# Reshaping a nanobody against a Bacteroidaceae redoxin protein

The starting design is a 118-residue nanobody that sits across a helix and the neighbouring loops of its target, a redoxin domain-containing protein from Bacteroidaceae. All structures and binding effects here are inferred by computation rather than measured.

Target sequence: MKKYLCLMTFACLFSLIASGQEVIKMDRAMFLDKVFDYTQSQTWKYKGELPAIIDLYADWCGPCRRMAPVMQELAKEYAGKIVIYKINVDKEQELAALFGATSIPLFVLIPKEGEPQLIKGAADKALYVKAIEDFLLK

Starting nanobody: QVQLVESGGGLVQPGGSLRLSCAASGFSIFVSPMTWVRQAPGKGPEWIAVIYMFGVEPRTDSTKGRFTISRDNAKNTLYLQMTSLKPEDTALYYCAKLGPFSGEIEYRGPGTQVTVSS

Backbone model:
């Protein structure tokens, strides 16, 4: 009886982890490690195993706050298929400048191979789903 | 040992085209914000556009639709493609590397002269 409870709990935990993937806070050190080390290379080469979205935001940005739950939903829905990061532009000014985040939110869509694409500003969830399906997962 | 060297300027008739080049060394133009700036006699500097890692931000309306900033990362070279040139486009054109924090010019080249005249 207790064996089945442990197995069900373990299976539920794995399912929750996979379906509960969170948006990951990213600083400069993590960007260099996970995405692209621009201190070592002059040629774009994404380091990650999964396609990624980077959400460039600020705490004072109303549209950014509205998009945060959308990014959380997408992180859960695409767990194991993409990774979603967020970068606070007030804390990571060097990273923000590299992407030209003069207007936020800015979303950087990073495919497994090839160069990123940018989505500027807030939009409906359907736009991001289409970008994930047609660009990141294609 | 940052160095920027412009070329491709010269005398051109109104309506003509030129492509300016900016050969960069000592840093990567891919990861550094870059710009083309022009300065005509008796006028202040005019920023044409800024190119970032994955995007372009136009800075002036006067060249809209006529000038295109681009780069070749393999050659570490920035370009300005100019079309439909007018006498008002006569200026010294220089490329510049921007500071990632300040957005201000850290380094610039000596420039290349563009003269649009009959």
């Amino acid at each position: 009886m207790k064996k089945y409870l442990c197995l069900m709990t373990f299976a539920c935990l794995f399912s929750l982890i996979a379906s509960g993937q969170e948006v990951i806070k990213m600083d400069r050190a993590m960007f260099l490690d996970k995405v692209f080390d621009y201190t070592q290379s002059q040629t774009w080469k994404y380091k990650g195993e999964l396609p990624a979205i980077i959400d460039l935001y600020a705490d004072w940005c109303g549209p950014c706050r509205r998009m945060a739950p959308v990014m959380q939903e997408l992180a859960k829905e695409y767990a194991g298929k993409i990774v979603i990061y967020k970068i606070n532009v007030d804390k990571e000014q060097e990273l923000a400048a590299l992407f030209g985040a003069t207007s936020i939110p800015l979303f950087v869509l990073i495919p497994k191979e090839g160069e990123p694409q940018l989505i500027k500003g807030a939009a409906d969830k359907a736009l991001y789903v289409k970008a994930i399906e047609d660009f990141l997962l294609k | 040992q940052v160095q920027l060297v412009e070329s491709g300027g010269g005398l051109v008739q109104p309506g003509g085209s030129l492509r300016l080049s900016c050969a960069a060394s000592g840093f990567s133009i891919f990861v550094s914000p870059m710009t083309w700036v022009r300065q005509a006699p008796g006028k202040g500097p005019e920023w044409i556009a800024v190119i970032y890692m994955f995007g372009v931000e136009p800075r002036t309306d006067s060249t809209k639709g006529r000038f295109t900033i681009s780069r070749d990362n393999a050659k570490n070279t920035l370009y300005l493609q100019m079309t439909s040139l007018k006498p008002e486009d006569t200026a010294l054109y220089y490329c510049a590397k921007l500071g990632p924090f300040s957005g201000e010019i850290e380094y610039r080249g000596p420039g290349t002269q563009v003269t649009v005249s009959s």

Numbering runs sequentially along each chain, with no antibody scheme. In CDR1, Ser28 rests on target Gln42, and Phe30 on target Phe36 and Trp44. In CDR2, Tyr52 lies against target Phe99 and Gly100, Met53 makes a backbone-to-backbone hydrogen bond with target Leu98, and Phe54 sits among target Trp44, Phe99, Glu115 and Pro116. From CDR3, Phe101 meets Gln93 and Glu94 on the target helix.

## Trial 1: Phe101Met

In summary, Phe101Met is predicted to be a neutral change. The phenylalanine lies against target Gln93 and Glu94, while methionine keeps only Gln93. The ring apparently adds little on this polar stretch of helix, and the starting design remains the current lead.

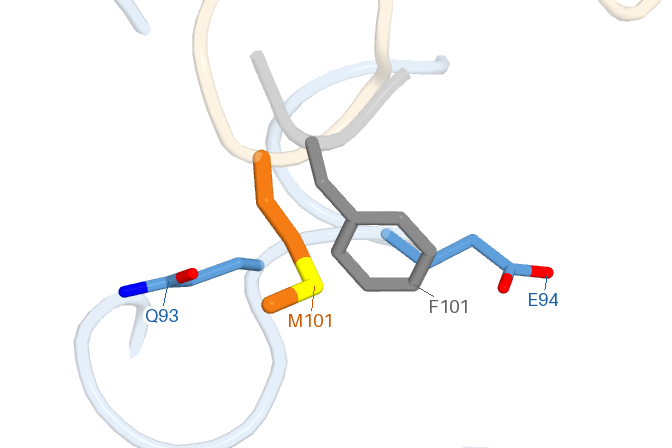
Phe101Met beside target Gln93 and Glu94, with the old side chain gray, the new one orange and target residues blue. In every panel, a dashed line is a polar contact in that particular model; the discussion ignores those that don't recur across predictions.

## Trial 2: Phe27Val

Set against the current lead, Phe27Val matches it in predicted binding. Neither side chain at this CDR1 position makes a lasting contact with the target, which probably explains the indifference. Phe27 stays.

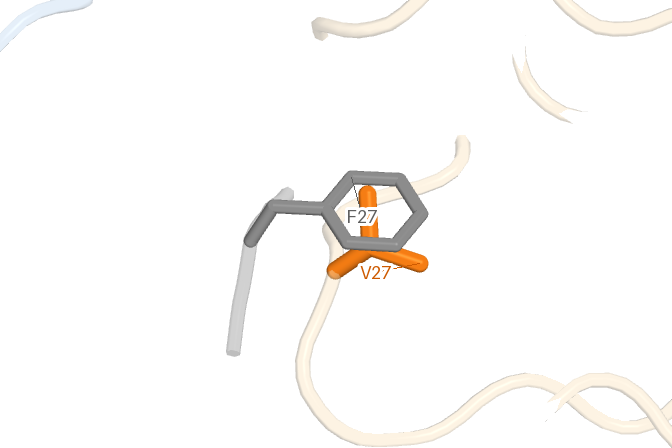
Phe27Val, with no target residue near enough to draw.

## Trial 3: Phe27Leu/Phe54Leu

The computed outcome of Phe27Leu/Phe54Leu is a loss, and the variant cannot be placed reliably on the target. Removing the Phe54 ring from target Trp44 and Phe99 is the likelier cause, since Phe27 has no steady partner, but the paired swaps leave that unproven.

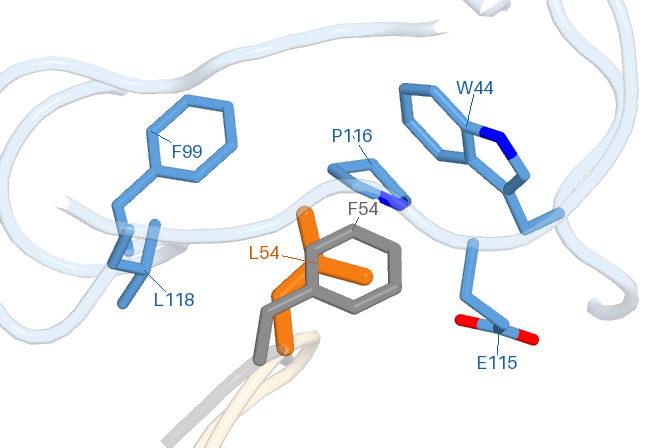
Phe54Leu among target Trp44, Phe99, Glu115, Pro116 and Leu118.

## Trial 4: Val31Tyr

With Val31Tyr in place, the target is predicted to be engaged less well than by the current lead. Val31, in CDR1, only brushes target Tyr38 and Leu98. A large phenol might crowd that spot in this design, though there is no dependable model of the variant to check.

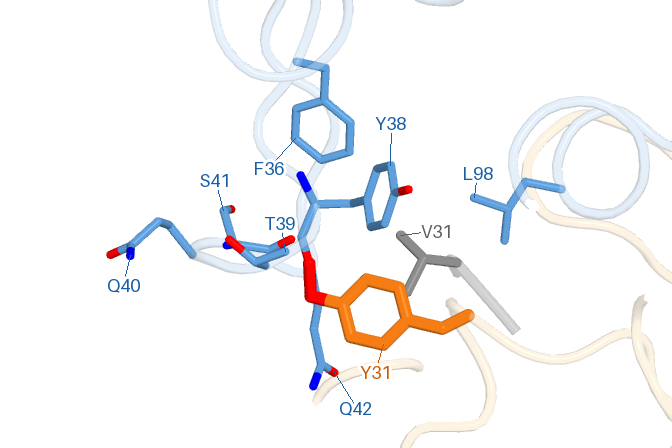
Val31Tyr near target Phe36, Tyr38, Ser41, Gln42 and Leu98.

## Trial 5: Pro100Leu/Gly103Leu

The modelled interaction of the Pro100Leu/Gly103Leu variant gains strength over the current lead. Pro100 only grazes target Gln93 and Ala97, whereas Leu100 settles against target Glu94, Ala97 and Leu98. Leu103 adds a light touch on target Ala97, where glycine has no steady contact.

Covering the nonpolar part of the helix plausibly helps, though neither CDR3 swap can be credited alone. Both are carried forward.

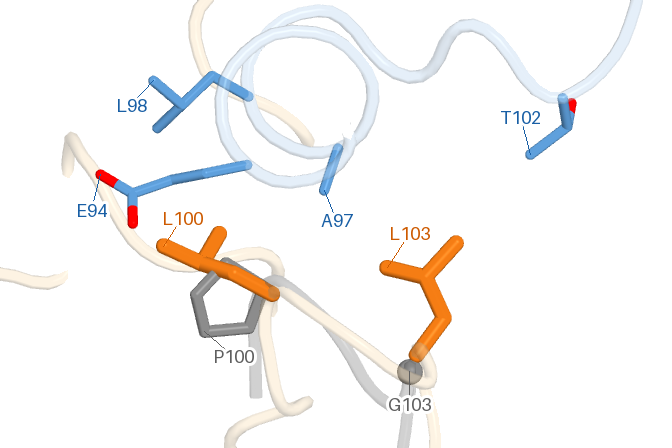
Pro100Leu/Gly103Leu with target Glu94, Ala97, Leu98 and Thr102.

## Trial 6: Val31Tyr/Phe101Gln

The Val31Tyr/Phe101Gln variant seems, by prediction, to bind about as strongly as the current lead. Val31 now rests on target Tyr38, while tyrosine only skims target Tyr38 and Leu98. Gln101 likewise loosens the contact with target Gln93. Either the glutamine or the remodelled CDR3 may offset the earlier cost of tyrosine. Neither swap is kept.

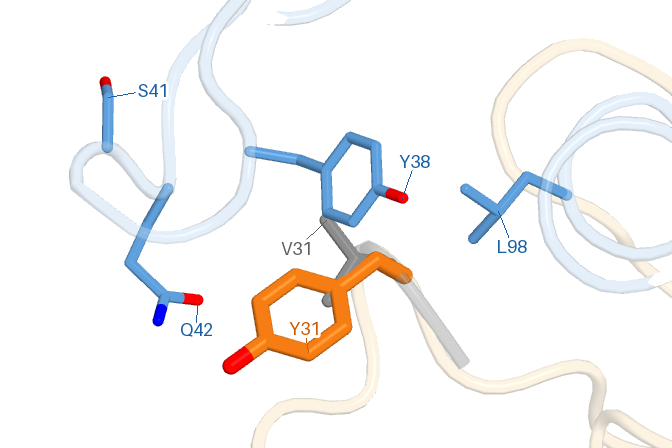
Val31Tyr beside target Tyr38, Ser41, Gln42 and Leu98.

## Trial 7: Phe54Tyr

Phe54Tyr amounts to a large predicted setback. Phe54 fits among target Trp44, Phe99, Glu115 and Pro116, and adding one hydroxyl leaves no convincing binding mode. This largely nonpolar pocket may accommodate the extra length and polarity poorly.

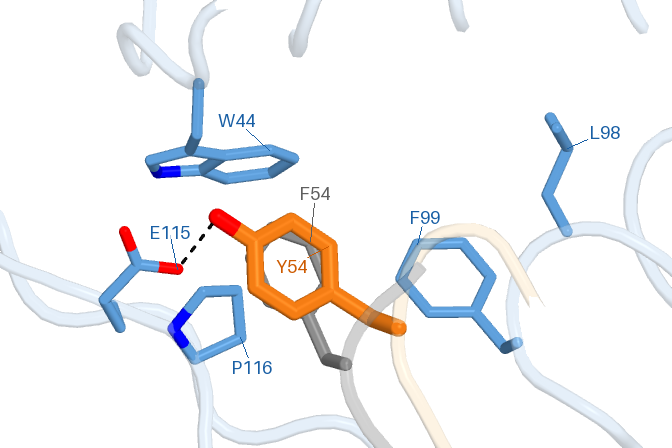
Phe54Tyr with target Trp44, Leu98, Phe99, Glu115 and Pro116.

## Trial 8: Phe54Thr

Phe54Thr underperforms the current lead by a wide computed margin, and its position on the target is uncertain. Short, branched threonine presumably cannot replace the broad face that phenylalanine offers to target Trp44, Phe99 and Pro116.

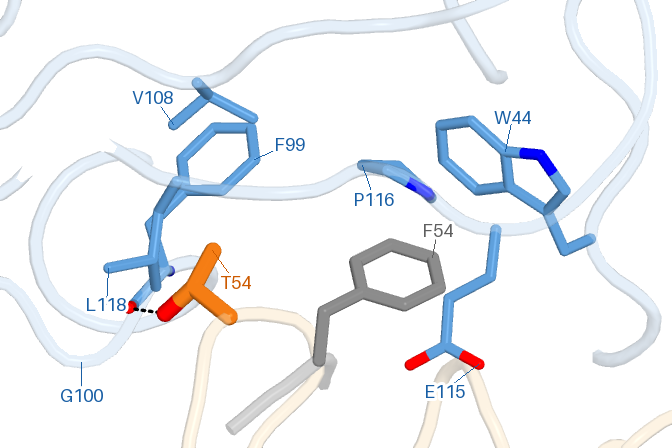
Phe54Thr amid target residues including Trp44, Phe99, Val108 and Pro116.

## Trial 9: Leu100Asn

For Leu100Asn, the predicted outcome is a large loss of engagement. Leucine covers target Glu94, Ala97 and Leu98, while the asparagine variant finds no well-defined placement. The two side chains are similar in size, which suggests that the helix favors leucine for its hydrophobicity.

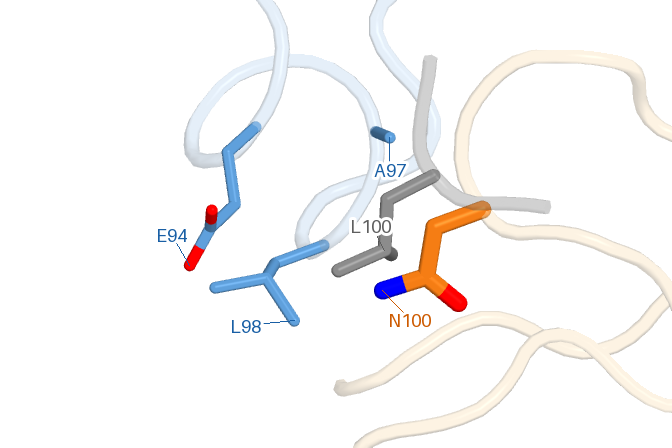
Leu100Asn facing target Glu94, Ala97 and Leu98.

## Trial 10: Val31Thr

With Val31Thr, the target is expected to be held as well as by the current lead. Valine's packing against target Tyr38 gives way to glancing contacts with target Phe36, Tyr38, Ser41 and Leu98. Threonine has nearly the same branched shape, which may be why it is tolerated. Val31 stays.

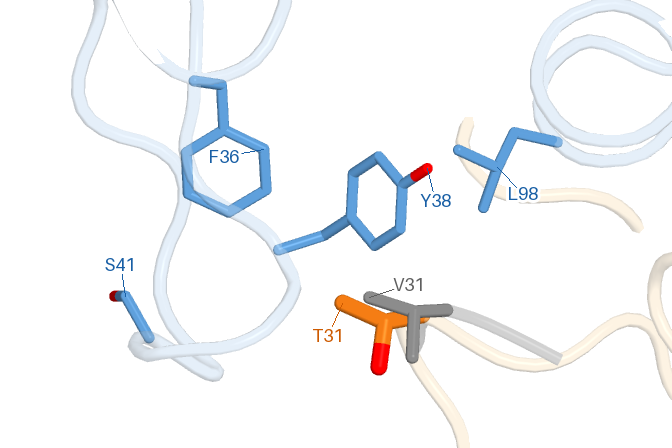
Val31Thr near target Phe36, Tyr38, Ser41 and Leu98.

## Trial 11: Phe54Glu

The computed interaction of the Phe54Glu variant is far weaker than the current lead's, and no trustworthy arrangement emerges. Glutamate would remove the aromatic packing and bring a negative charge into a greasy pocket beside target Glu115. Both are likely to be costly.

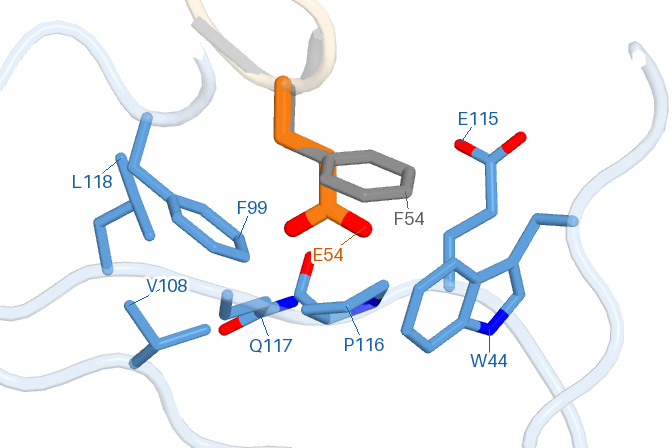
Phe54Glu laid onto the earlier design's pose, with target Trp44, Phe99, Glu115 and Pro116 among the residues drawn.

## Trial 12: Phe101Ser

The Phe101Ser variant appears in the modelling to bind far more strongly than the current lead. Serine hardly reaches target Gln93, where the ring used to rest, while binder Leu103 now packs properly against target Ala97.

A small residue may let CDR3 settle onto the helix. That would fit the lack of gain with the longer methionine and, in a paired swap, glutamine. Ser101 is carried forward.

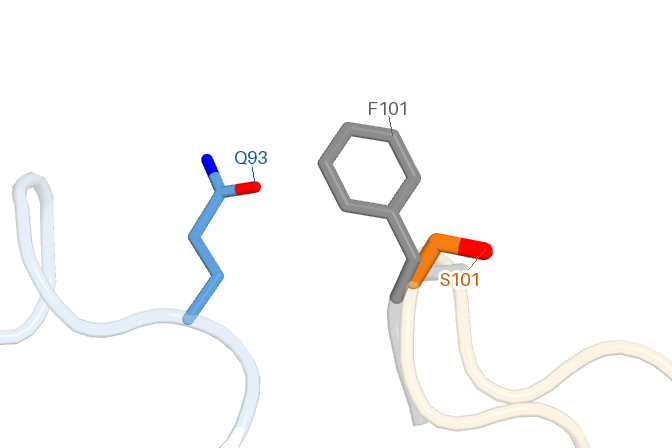
Phe101Ser beside target Gln93.

## Trial 13: Phe54Tyr/Glu57Arg

Taken together, Phe54Tyr/Glu57Arg is a large predicted setback. Tyr54 keeps target Trp44, Glu115 and Pro116 and hydrogen-bonds to that glutamate, but loses target Phe99. Arg57 trades a hydrogen bond with target Thr102 for one with the backbone of target Gly100, and brings its positive charge near target Lys120. Binder Phe30 also picks up target Thr43.

Charge repulsion may contribute, but tyrosine alone was already very damaging, so the arginine's share is unknown.

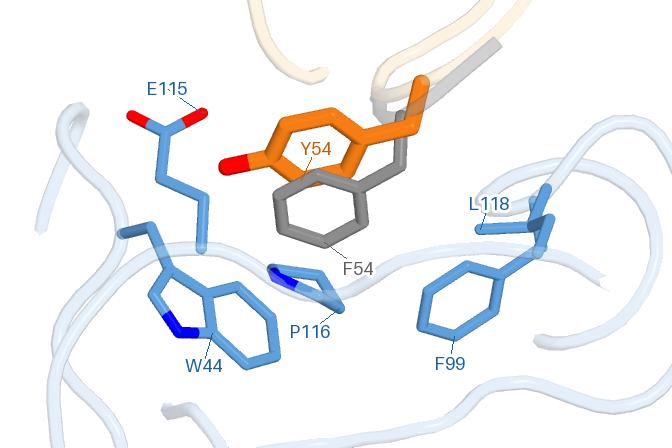
Phe54Tyr among target Trp44, Phe99, Glu115, Pro116 and Leu118.

## Trial 14: Val31Met

Val31Met falls far below the current lead in predicted binding. Both valine and methionine lie against target Tyr38, so the contacts do not explain the drop. Nor is size a complete answer, since tyrosine was tolerated in trial 6.

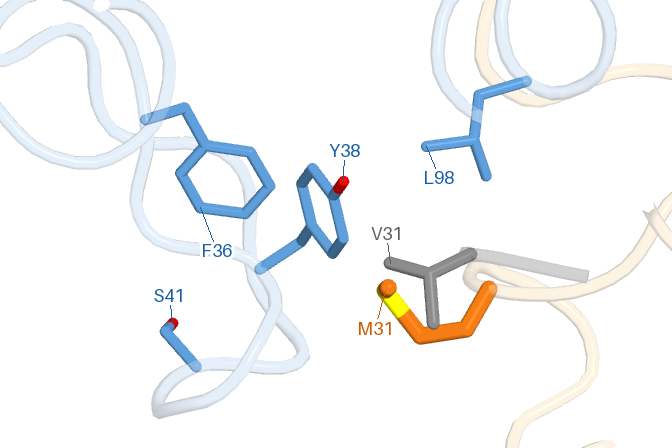
Val31Met with target Phe36, Tyr38, Ser41 and Leu98.

## Trial 15: Tyr52Pro

The modelled result of Tyr52Pro is a large loss, with no reliable fit to the target. Tyrosine lies over target Phe99 and Gly100 at the end of the helix. Proline removes that flat surface and constrains the backbone, so it may also distort the loop carrying binder Phe54.

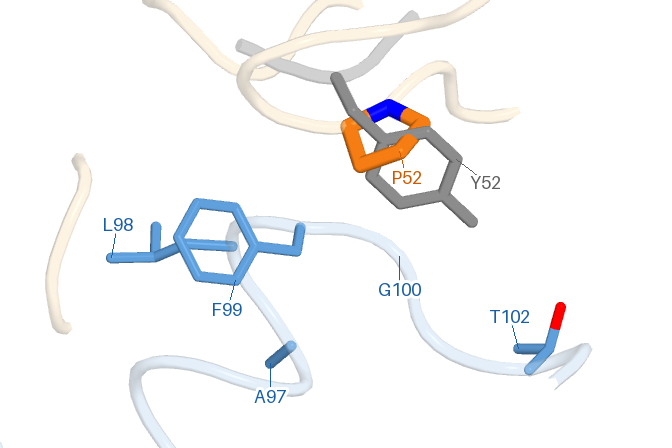
Tyr52Pro near target Ala97, Leu98, Phe99, Gly100 and Thr102.

## Trial 16: Gly55Ser

With Gly55Ser in place, predicted engagement is better than the current lead's. Glycine has no steady partner, whereas serine lightly touches target Phe99 and Leu118. Meanwhile, binder Met53 loses its packing against target Phe36 and its backbone hydrogen bond with target Leu98.

That exchange does not obviously explain a gain, though CDR2 may be seating itself differently. Ser55 is carried forward.

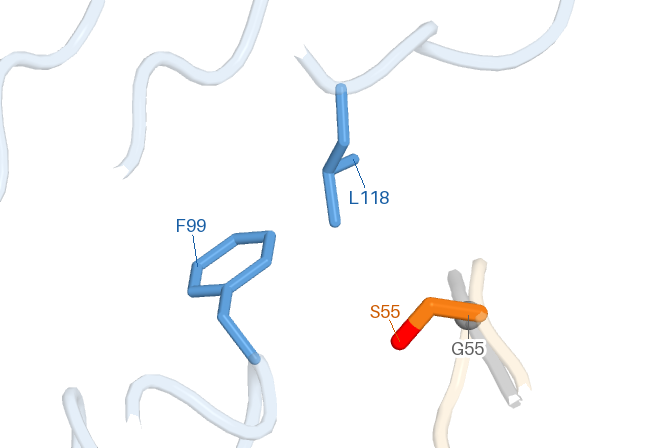
Gly55Ser beside target Phe99 and Leu118.

## Trial 17: Leu103Phe

The predicted interaction of the Leu103Phe variant loses strength against the current lead. Both side chains rest on target Ala97, so the larger ring finds no new partner, and the contacts give no clear reason for the loss. Leu103 stays.

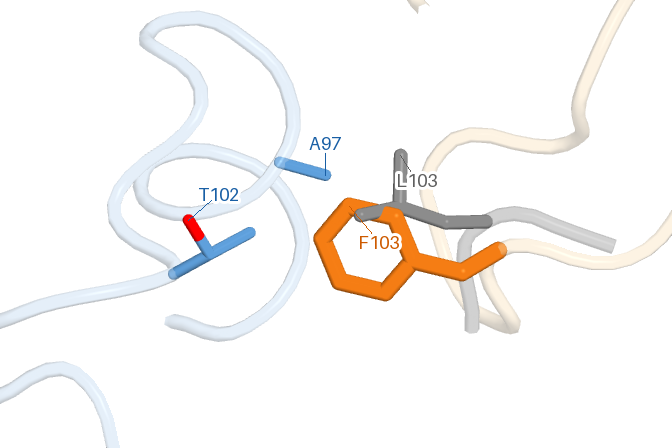
Leu103Phe with target Ala97 and Thr102.

## The final design

The best design carries Gly55Ser/Pro100Leu/Phe101Ser/Gly103Leu. It is predicted to bind far better than the start, and its interface is modelled with confidence.

Final sequence: QVQLVESGGGLVQPGGSLRLSCAASGFSIFVSPMTWVRQAPGKGPEWIAVIYMFSVEPRTDSTKGRFTISRDNAKNTLYLQMTSLKPEDTALYYCAKLGLSSLEIEYRGPGTQVTVSS

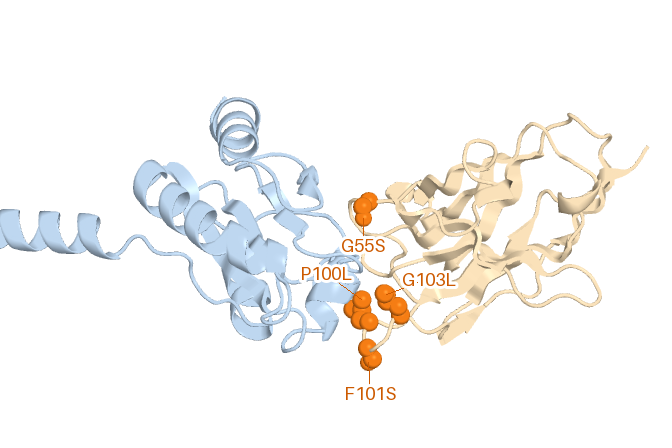
The final complex, with the target pale blue, the nanobody pale orange and side chains that differ from the start as orange spheres.

## What this target wants from a binder

The predictions favor aromatic packing from CDR2 and aliphatic packing from CDR3. In CDR2, they favor Phe54 among target Trp44, Phe99, Glu115 and Pro116, Tyr52 over target Phe99 and Gly100, and serine at binder position 55. In CDR3, they favor Leu100 and Leu103 on the helix around target Ala97, with a small serine at binder position 101.

Binder position 31, beside target Tyr38, is suited by valine or threonine. The binder's Ser28, Phe30, Met53 and Glu57 also make contacts, but none is varied alone, so their preferences remain open.

The predictions argue against replacing binder Phe54, even with tyrosine. They also disfavor proline at binder position 52, asparagine at 100, phenylalanine at 103 and methionine at 31, where tyrosine is at best tolerated.